# Mutating a minibinder against Ribonuclease VapC

The target is Ribonuclease VapC from Tsukamurella.

Target sequence: MTFHALDSSVLLPMLMNWHPAHDELRGSVRLVESVLPSHVLLEAFSVLTRLPAPHRISPAEASETIEDFGLQVIGFPTADMRTFIARLGAKGVRGGAIYDAFVGATAAHADVPLLTRDRRAIPTYEAVGATYRTV

Starting binder sequence: MEKLLEKFNSLSEEEQLELLEKMEKVYDEASGGHGAINVEMLLEFGFSLEQIFVMYVEILSEEYGMSEEELFEIFDQ

Folding the sequences together gives this model.
Amino acid sequence: MTFHALDSSVLLPMLMNWHPAHDELRGSVRLVESVLPSHVLLEAFSVLTRLPAPHRISPAEASETIEDFGLQVIGFPTADMRTFIARLGAKGVRGGAIYDAFVGATAAHADVPLLTRDRRAIPTYEAVGATYRTV
Amino acid sequence: MEKLLEKFNSLSEEEQLELLEKMEKVYDEASGGHGAINVEMLLEFGFSLEQIFVMYVEILSEEYGMSEEELFEIFDQ
């Protein structure tokens, strides 16, 4: 059984039944083999609570939506955070890209490929040694 | 809101996209780079340019305290 991680570009359409890619992704991504990097939950919560009307939902509803999806969460060890920061410095990752880097590093630590729809994040995923597949 | 929306709707689609990119930069600065929302993502989600504009006006005014005058100044940047 081969596991994979989802970034927010995959998770969000799967959470939102009105999203144009919802049905396609729910049909092709095997949830029983899916895990969520911890930061992806924060990203999803942030987006769900700030979408334009009429799709913005309350914090309580966003919490329930994410919890009801129920995927296993994987984390990045606190003991390795200083090494991760050093890697960001060595690779020149800066600003908002550090969060994509953290998602990628979390998947790489778990030794699972990261599913993504966000081609802009791919150079950052590569910088931190993540394996990825576009969906 | 109505005056801001009238000005936005008077712009061409290309000008509207340029304005939204400016608002995205203002939002990124105000949020310290922590914002997970951007114009490209919302267009992929199927939102209209007007819906995205209203969203940015609401966030910048209600969460970050920008006045109507400051919001109008973004059009001129």

All structures and outcomes here are computed, so statements about binding describe a modelled interface that no experiment has checked.

## Variant 1

Mutating the binder's Ala36 to Ile, Ile37 to Ala and Phe47 to Leu is predicted to be severely damaging. In the starting design, these loop residues touch the target: Ala36 at Glu43, Ile37 at Val47 and Arg50, and Phe47 at Trp18, Leu51, Pro52 and His55. The variant cannot be placed reliably. Shrinking hydrophobic side chains may be responsible, but no mutation is isolated.

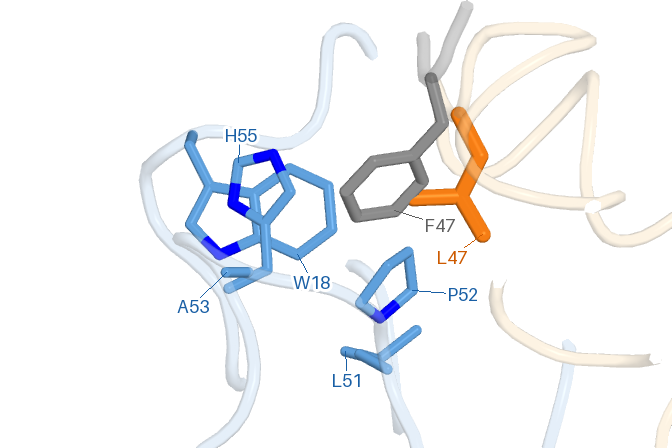
Phe47 to Leu near target Trp18, Leu51, Pro52 and His55, with the old side chain gray, the new one orange and target residues blue. Only one of the repeated predictions is pictured each time, with dashes for its possible hydrogen bonds; the text goes by what most predictions agree on, which may be fewer bonds.

## Variant 2

Glu62 to Asp is predicted to be tolerated, with no real gain. Neither acid makes lasting contact from this spot on binder helix 4, although binder Ile59 loses touch with target Arg50. The starting design remains the current lead.

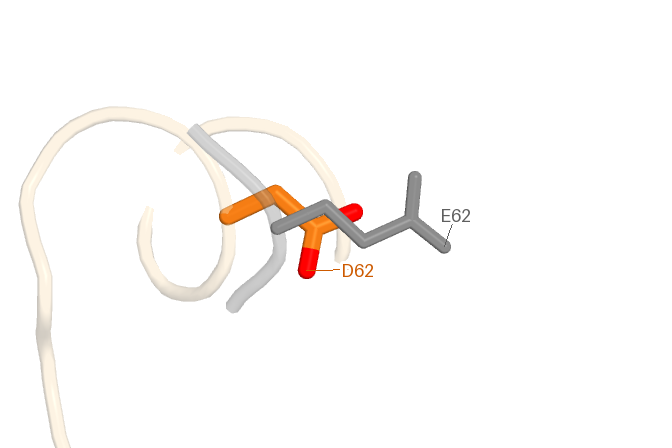
Glu62 to Asp, with no target residue close enough to draw.

## Variant 3

Phe47 to Gly is strongly disfavored by the calculation. Without the ring that lay against target Trp18, Leu51, Pro52 and His55, no dependable complex emerges. This single mutation suggests that the ring anchors the binder, though glycine may also loosen the loop.

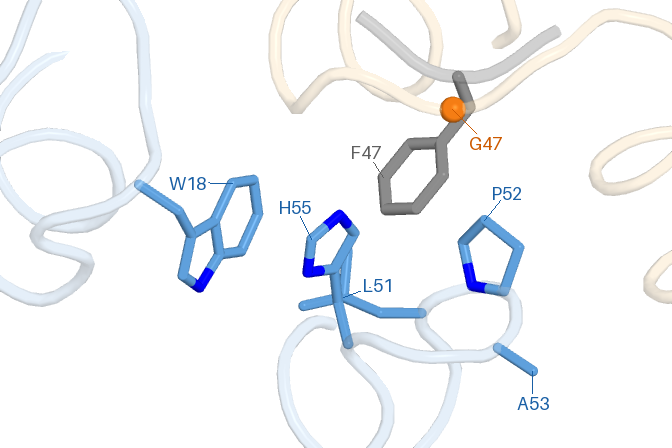
Phe47 to Gly beside target Trp18, Leu51, Pro52 and His55.

## Variant 4

With Ile37 to Val and Leu42 to Ile, the binder is predicted to bind more weakly. The shorter Val37 keeps target Val47 but no longer reaches Arg50, while Ile42, on helix 3, still meets target Pro52. New contacts from binder Phe45 to target Val47 and binder Gln51 to target Pro52 apparently do not compensate.

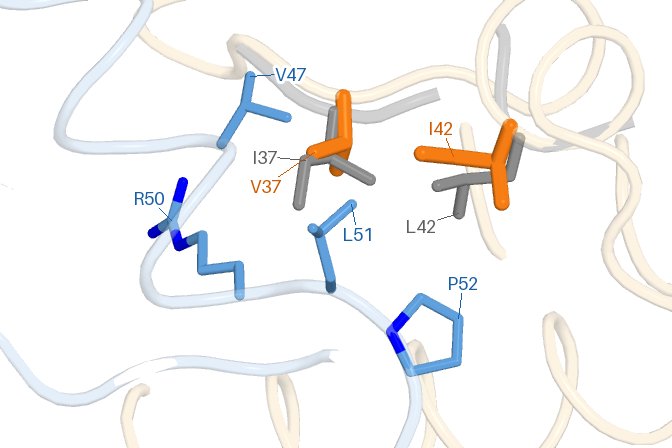
Ile37 to Val and Leu42 to Ile near target Val47, Arg50, Leu51 and Pro52.

## Variant 5

Glu44 to Pro, Phe47 to Leu and Glu63 to Ala are together expected to hurt badly. The binding mode becomes uncertain. Binder Glu44 only grazed target His19 and Pro20, but proline could disrupt its helix. The variant also gives up the aromatic ring at 47 and Glu63's salt bridge to target Arg50, so several causes are plausible.

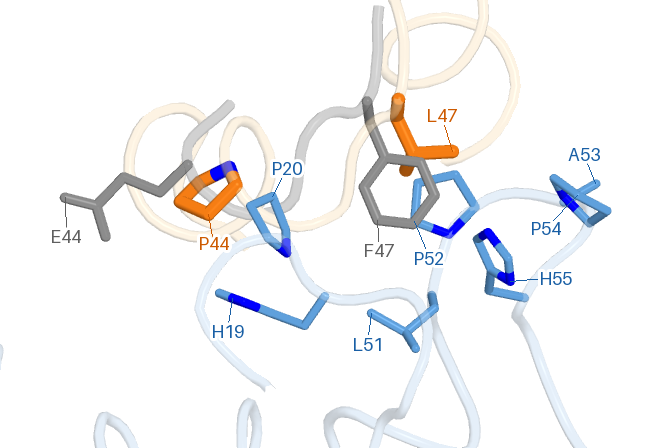
Phe47 to Leu and Glu44 to Pro, laid onto the earlier design's pose, near target His19, Pro20, Leu51, Pro52 and His55.

## Variant 6

The calculation heavily disfavors Glu40 to Lys, Glu44 to Gln and Ile59 to Leu. Binder Glu40 formed a salt bridge with target Arg120, and Ile59 rested against target Arg50. The variant has no trustworthy placement. Repulsion between lysine and arginine is a likely contributor, though the reversal is not tested alone.

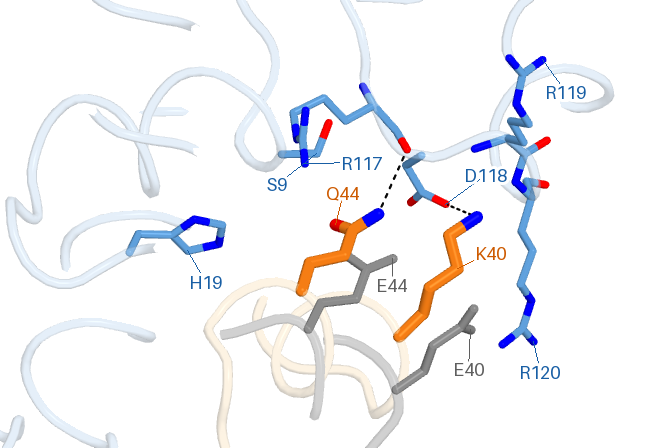
Glu44 to Gln and Glu40 to Lys near target His19, Asp118 and Arg120.

## Variant 7

Phe45 to Trp, Phe47 to Tyr and Val54 to Ile are predicted to be advantageous, and this variant becomes the current lead. On helix 3, Trp45 retains target Leu12, Met16, His19 and Leu51, trades Trp18 for Val47, and hydrogen-bonds to His19. Tyr47 keeps target Trp18, Pro52 and His55, loses Leu51, and hydrogen-bonds to His55. Position 54 stays out of contact.

Elsewhere, binder Tyr64 gains a hydrogen bond to target Arg50, and binder Met41 leaves target Val47. Rings bearing polar groups seem suited to this greasy, histidine-edged patch, but the mutations share the credit.

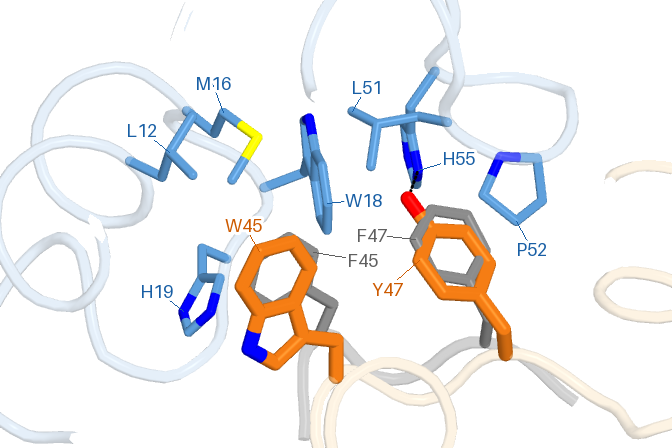
Phe45 to Trp and Phe47 to Tyr among target Leu12, Met16, Trp18, His19, Leu51, Pro52 and His55.

## Variant 8

Ala36 to Lys is expected to help, and it is carried forward. In the current lead, the alanine merely brushes target Glu43 and Val47. Lysine extends from the loop to form salt bridges with target Glu43, Asp100 and Asp118. The gain most likely comes from placing a positive charge in this acidic cluster.

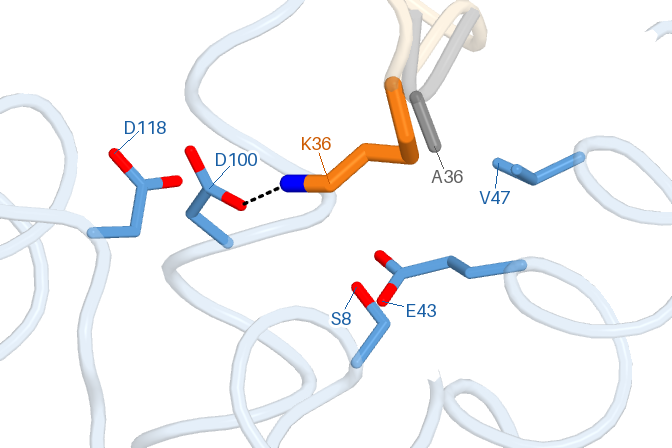
Ala36 to Lys with target Glu43, Asp100 and Asp118.

## Variant 9

Trp45 to Ile is predicted to weaken binding. Isoleucine still touches target Trp18 and His19, but loses Met16, Leu51 and the hydrogen bond to His19. Hydrophobicity alone appears insufficient where a broad ring can span the patch.

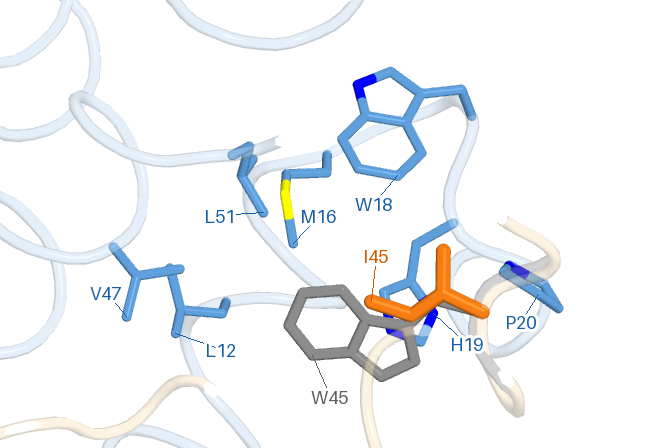
Trp45 to Ile near target Met16, Trp18, His19 and Leu51.

## Variant 10

Glu24 to Gln, Lys36 to Leu and Trp45 to Asp are predicted to do major damage. No convincing complex is modelled. Binder Glu24 had no stable contact, so the likelier causes are leucine's inability to form Lys36's salt bridges and the small, charged aspartate facing a largely nonpolar patch.

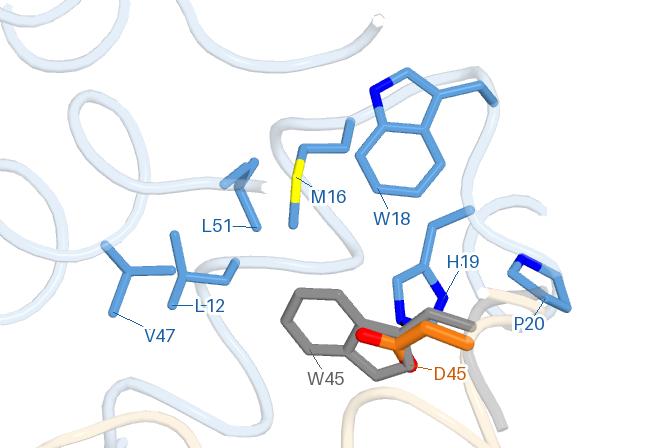
Trp45 to Asp near target Leu12, Met16, Trp18, His19 and Leu51.

## Variant 11

Combining Lys22 to Arg, Leu42 to Ile and Tyr47 to Phe gives a design predicted to bind far more weakly. Position 22 stays off the target. Ile42 loses target Pro52 and only skims Leu51, while Phe47 regains Leu51 but cannot hydrogen-bond to His55. Binder Gln51 picks up target Pro52, but Lys36 loses its bridge to target Glu43. Both variants with Ile42 fare poorly, though neither isolates it.

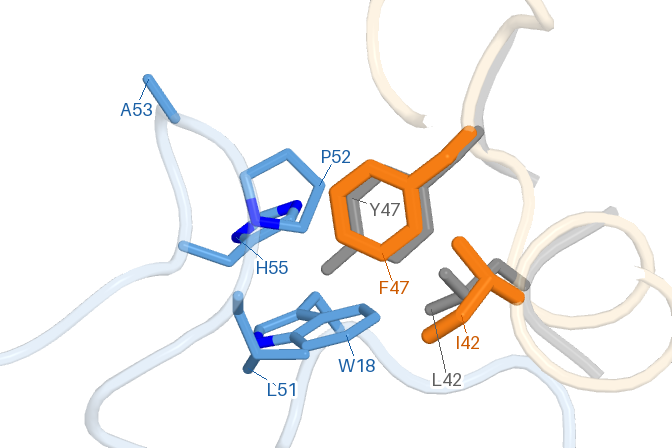
Tyr47 to Phe and Leu42 to Ile near target Trp18, Leu51, Pro52 and His55.

## Variant 12

Lys36 to Ala, Trp45 to Phe and Tyr47 to Phe are sharply disfavored by the calculation. These reversions preserve broad nonpolar contact but remove the salt bridges to the target's acidic cluster and the hydrogen bonds to its His19 and His55. Those polar interactions seem to matter collectively.

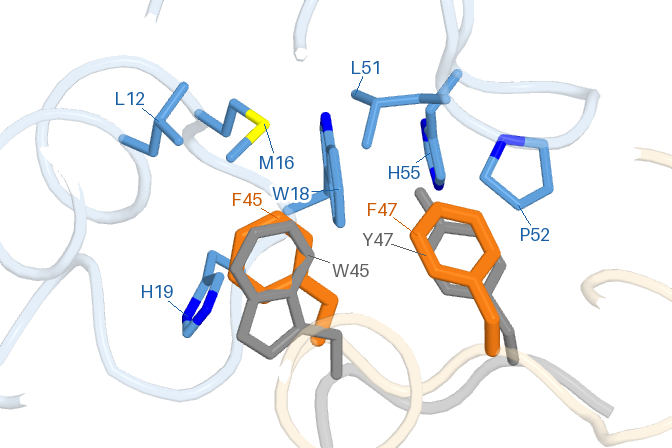
Trp45 to Phe and Tyr47 to Phe near target Met16, Trp18, His19, Pro52 and His55.

## Variant 13

Gly32 to Arg, Gly35 to Asp and Tyr47 to Phe are expected to hurt greatly. Binder Gly32 lightly touched target Gly96 and Tyr99, and neither Arg32 nor Asp35 finds a steady partner. Phe47 again trades the His55 hydrogen bond for contact with target Leu51, which binder Met55 also reaches. The contacts hardly explain so large a drop; the loop may need its glycines' flexibility.

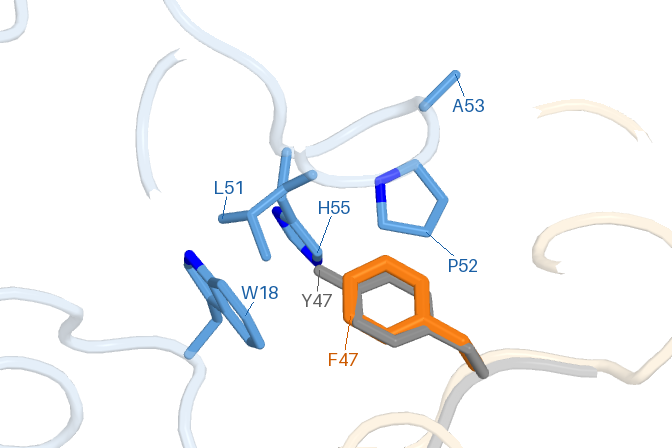
Tyr47 to Phe beside target Trp18, Leu51, Pro52 and His55.

## Variant 14

His34 to Gln with Tyr47 to Phe is predicted to make little difference, and the current lead stands. Gln34, in a loop, still lies against target Tyr99 but lacks histidine's hydrogen bond to it. Phe47 keeps target Trp18, Pro52 and His55, without the hydrogen bond. Losing the hydroxyl is therefore unlikely to explain the preceding large drops by itself.

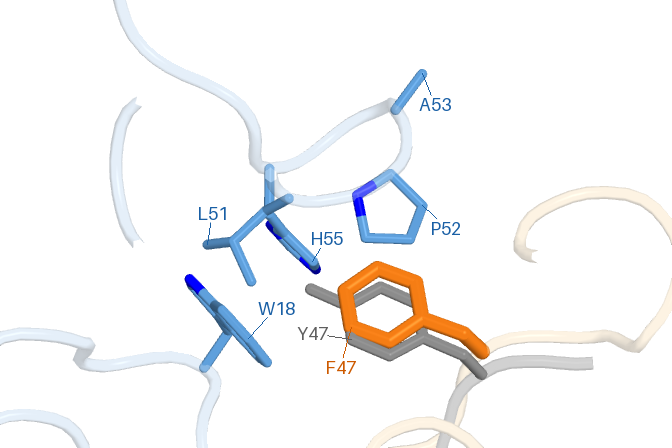
Tyr47 to Phe near target Trp18, Pro52 and His55.

## Variant 15

Glu24 to Gln and Glu62 to Tyr are predicted to be tolerated without benefit, and are not kept. Neither helical position holds a contact before or after, which fits the neutral result, although binder Leu42's neighboring loop shows a change: Ile37 loses target Arg50.

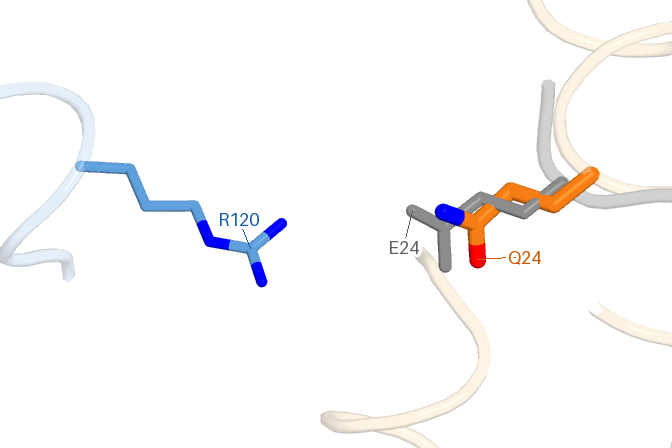
Glu24 to Gln near target Arg120.

## Variant 16

The calculation favors Glu13 to Pro, His34 to Gln and Ile37 to Leu, making this the current lead. Position 13, in helix 2, does not engage the target. Gln34 touches target Tyr99 without hydrogen bonding, Leu37 keeps target Val47 and Arg50, and binder Lys36 loses its bridge to target Asp118. These contacts do not account for the gain.

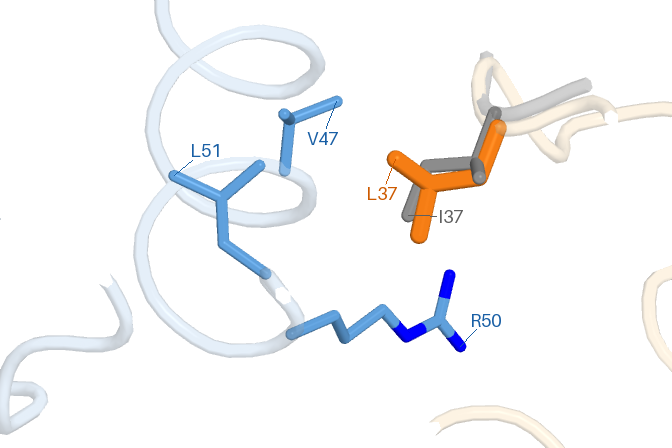
Ile37 to Leu against target Val47, Arg50 and Leu51.

## Variant 17

With Tyr27 to Phe and Phe72 to Met, the binder is predicted to bind more tightly, and both mutations are kept. On helix 2, Phe27 replaces a hydrogen bond to target Arg50 with packing against it, and binder Trp45 regains target Leu12. Position 72, on helix 5, makes no lasting contact. An aromatic face can suit arginine, but the benefit cannot be assigned to Phe27 alone.

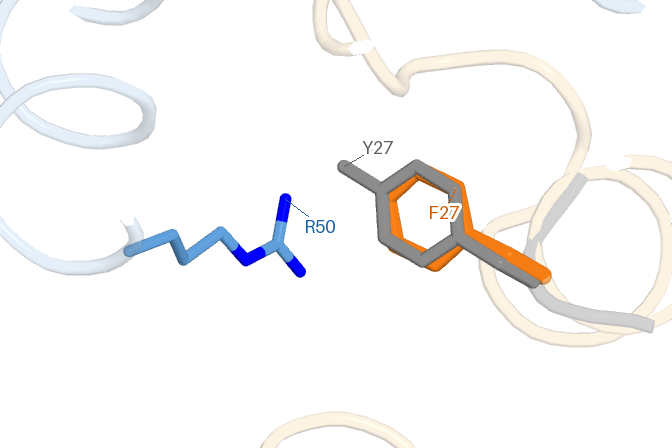
Tyr27 to Phe beside target Arg50.

## What the target wants from a binder

Variant 17 is the best design overall, strongly favored over the start and with a confidently predicted interface.

Final binder sequence: MEKLLEKFNSLSPEEQLELLEKMEKVFDEASGGQGKLNVEMLLEWGYSLEQIFIMYVEILSEEYGMSEEELMEIFDQ

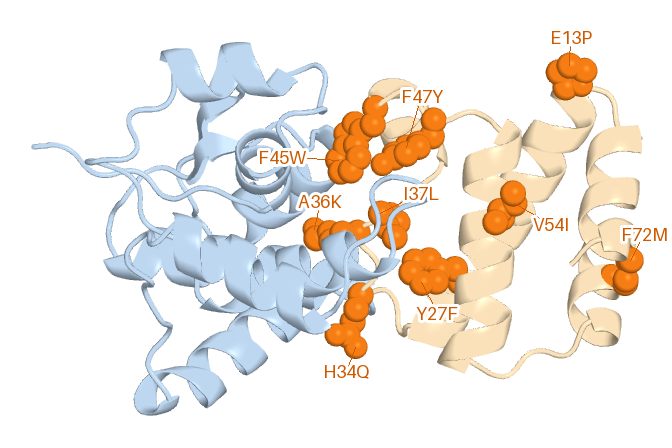
The final complex, with the target pale blue, the binder pale orange and side chains that differ from the start as orange spheres.

The predictions favor aromatic side chains at binder positions 45 and 47. Trp45 covers target Leu12, Met16, Val47 and Leu51 and hydrogen-bonds to His19. Tyr47 meets target Trp18, Pro52 and His55, where phenylalanine can also be tolerated. They favor a positive charge at 36, which in the final model bridges target Glu43, Asp100 and Asp118.

The target's arginines add both charged and nonpolar contacts. Its Arg50 is surrounded by binder Phe27, Leu37 and Ile59, with a salt bridge from Glu63 and a hydrogen bond from Tyr64. Its Arg120 pairs with binder Glu24 and Glu40, and its Arg56 with Glu58. Binder Leu42 and Met55 cover target Pro52. These roles rest on modelled contacts rather than isolated mutations.

The clearest things to avoid, according to the predictions, are replacing the rings at 45 or 47 with smaller side chains and giving up Lys36. Shortening residue 37, placing isoleucine at 42, reversing the charge at 40 and replacing glycines 32 and 35 also appear unfavorable, though only in combination with other mutations.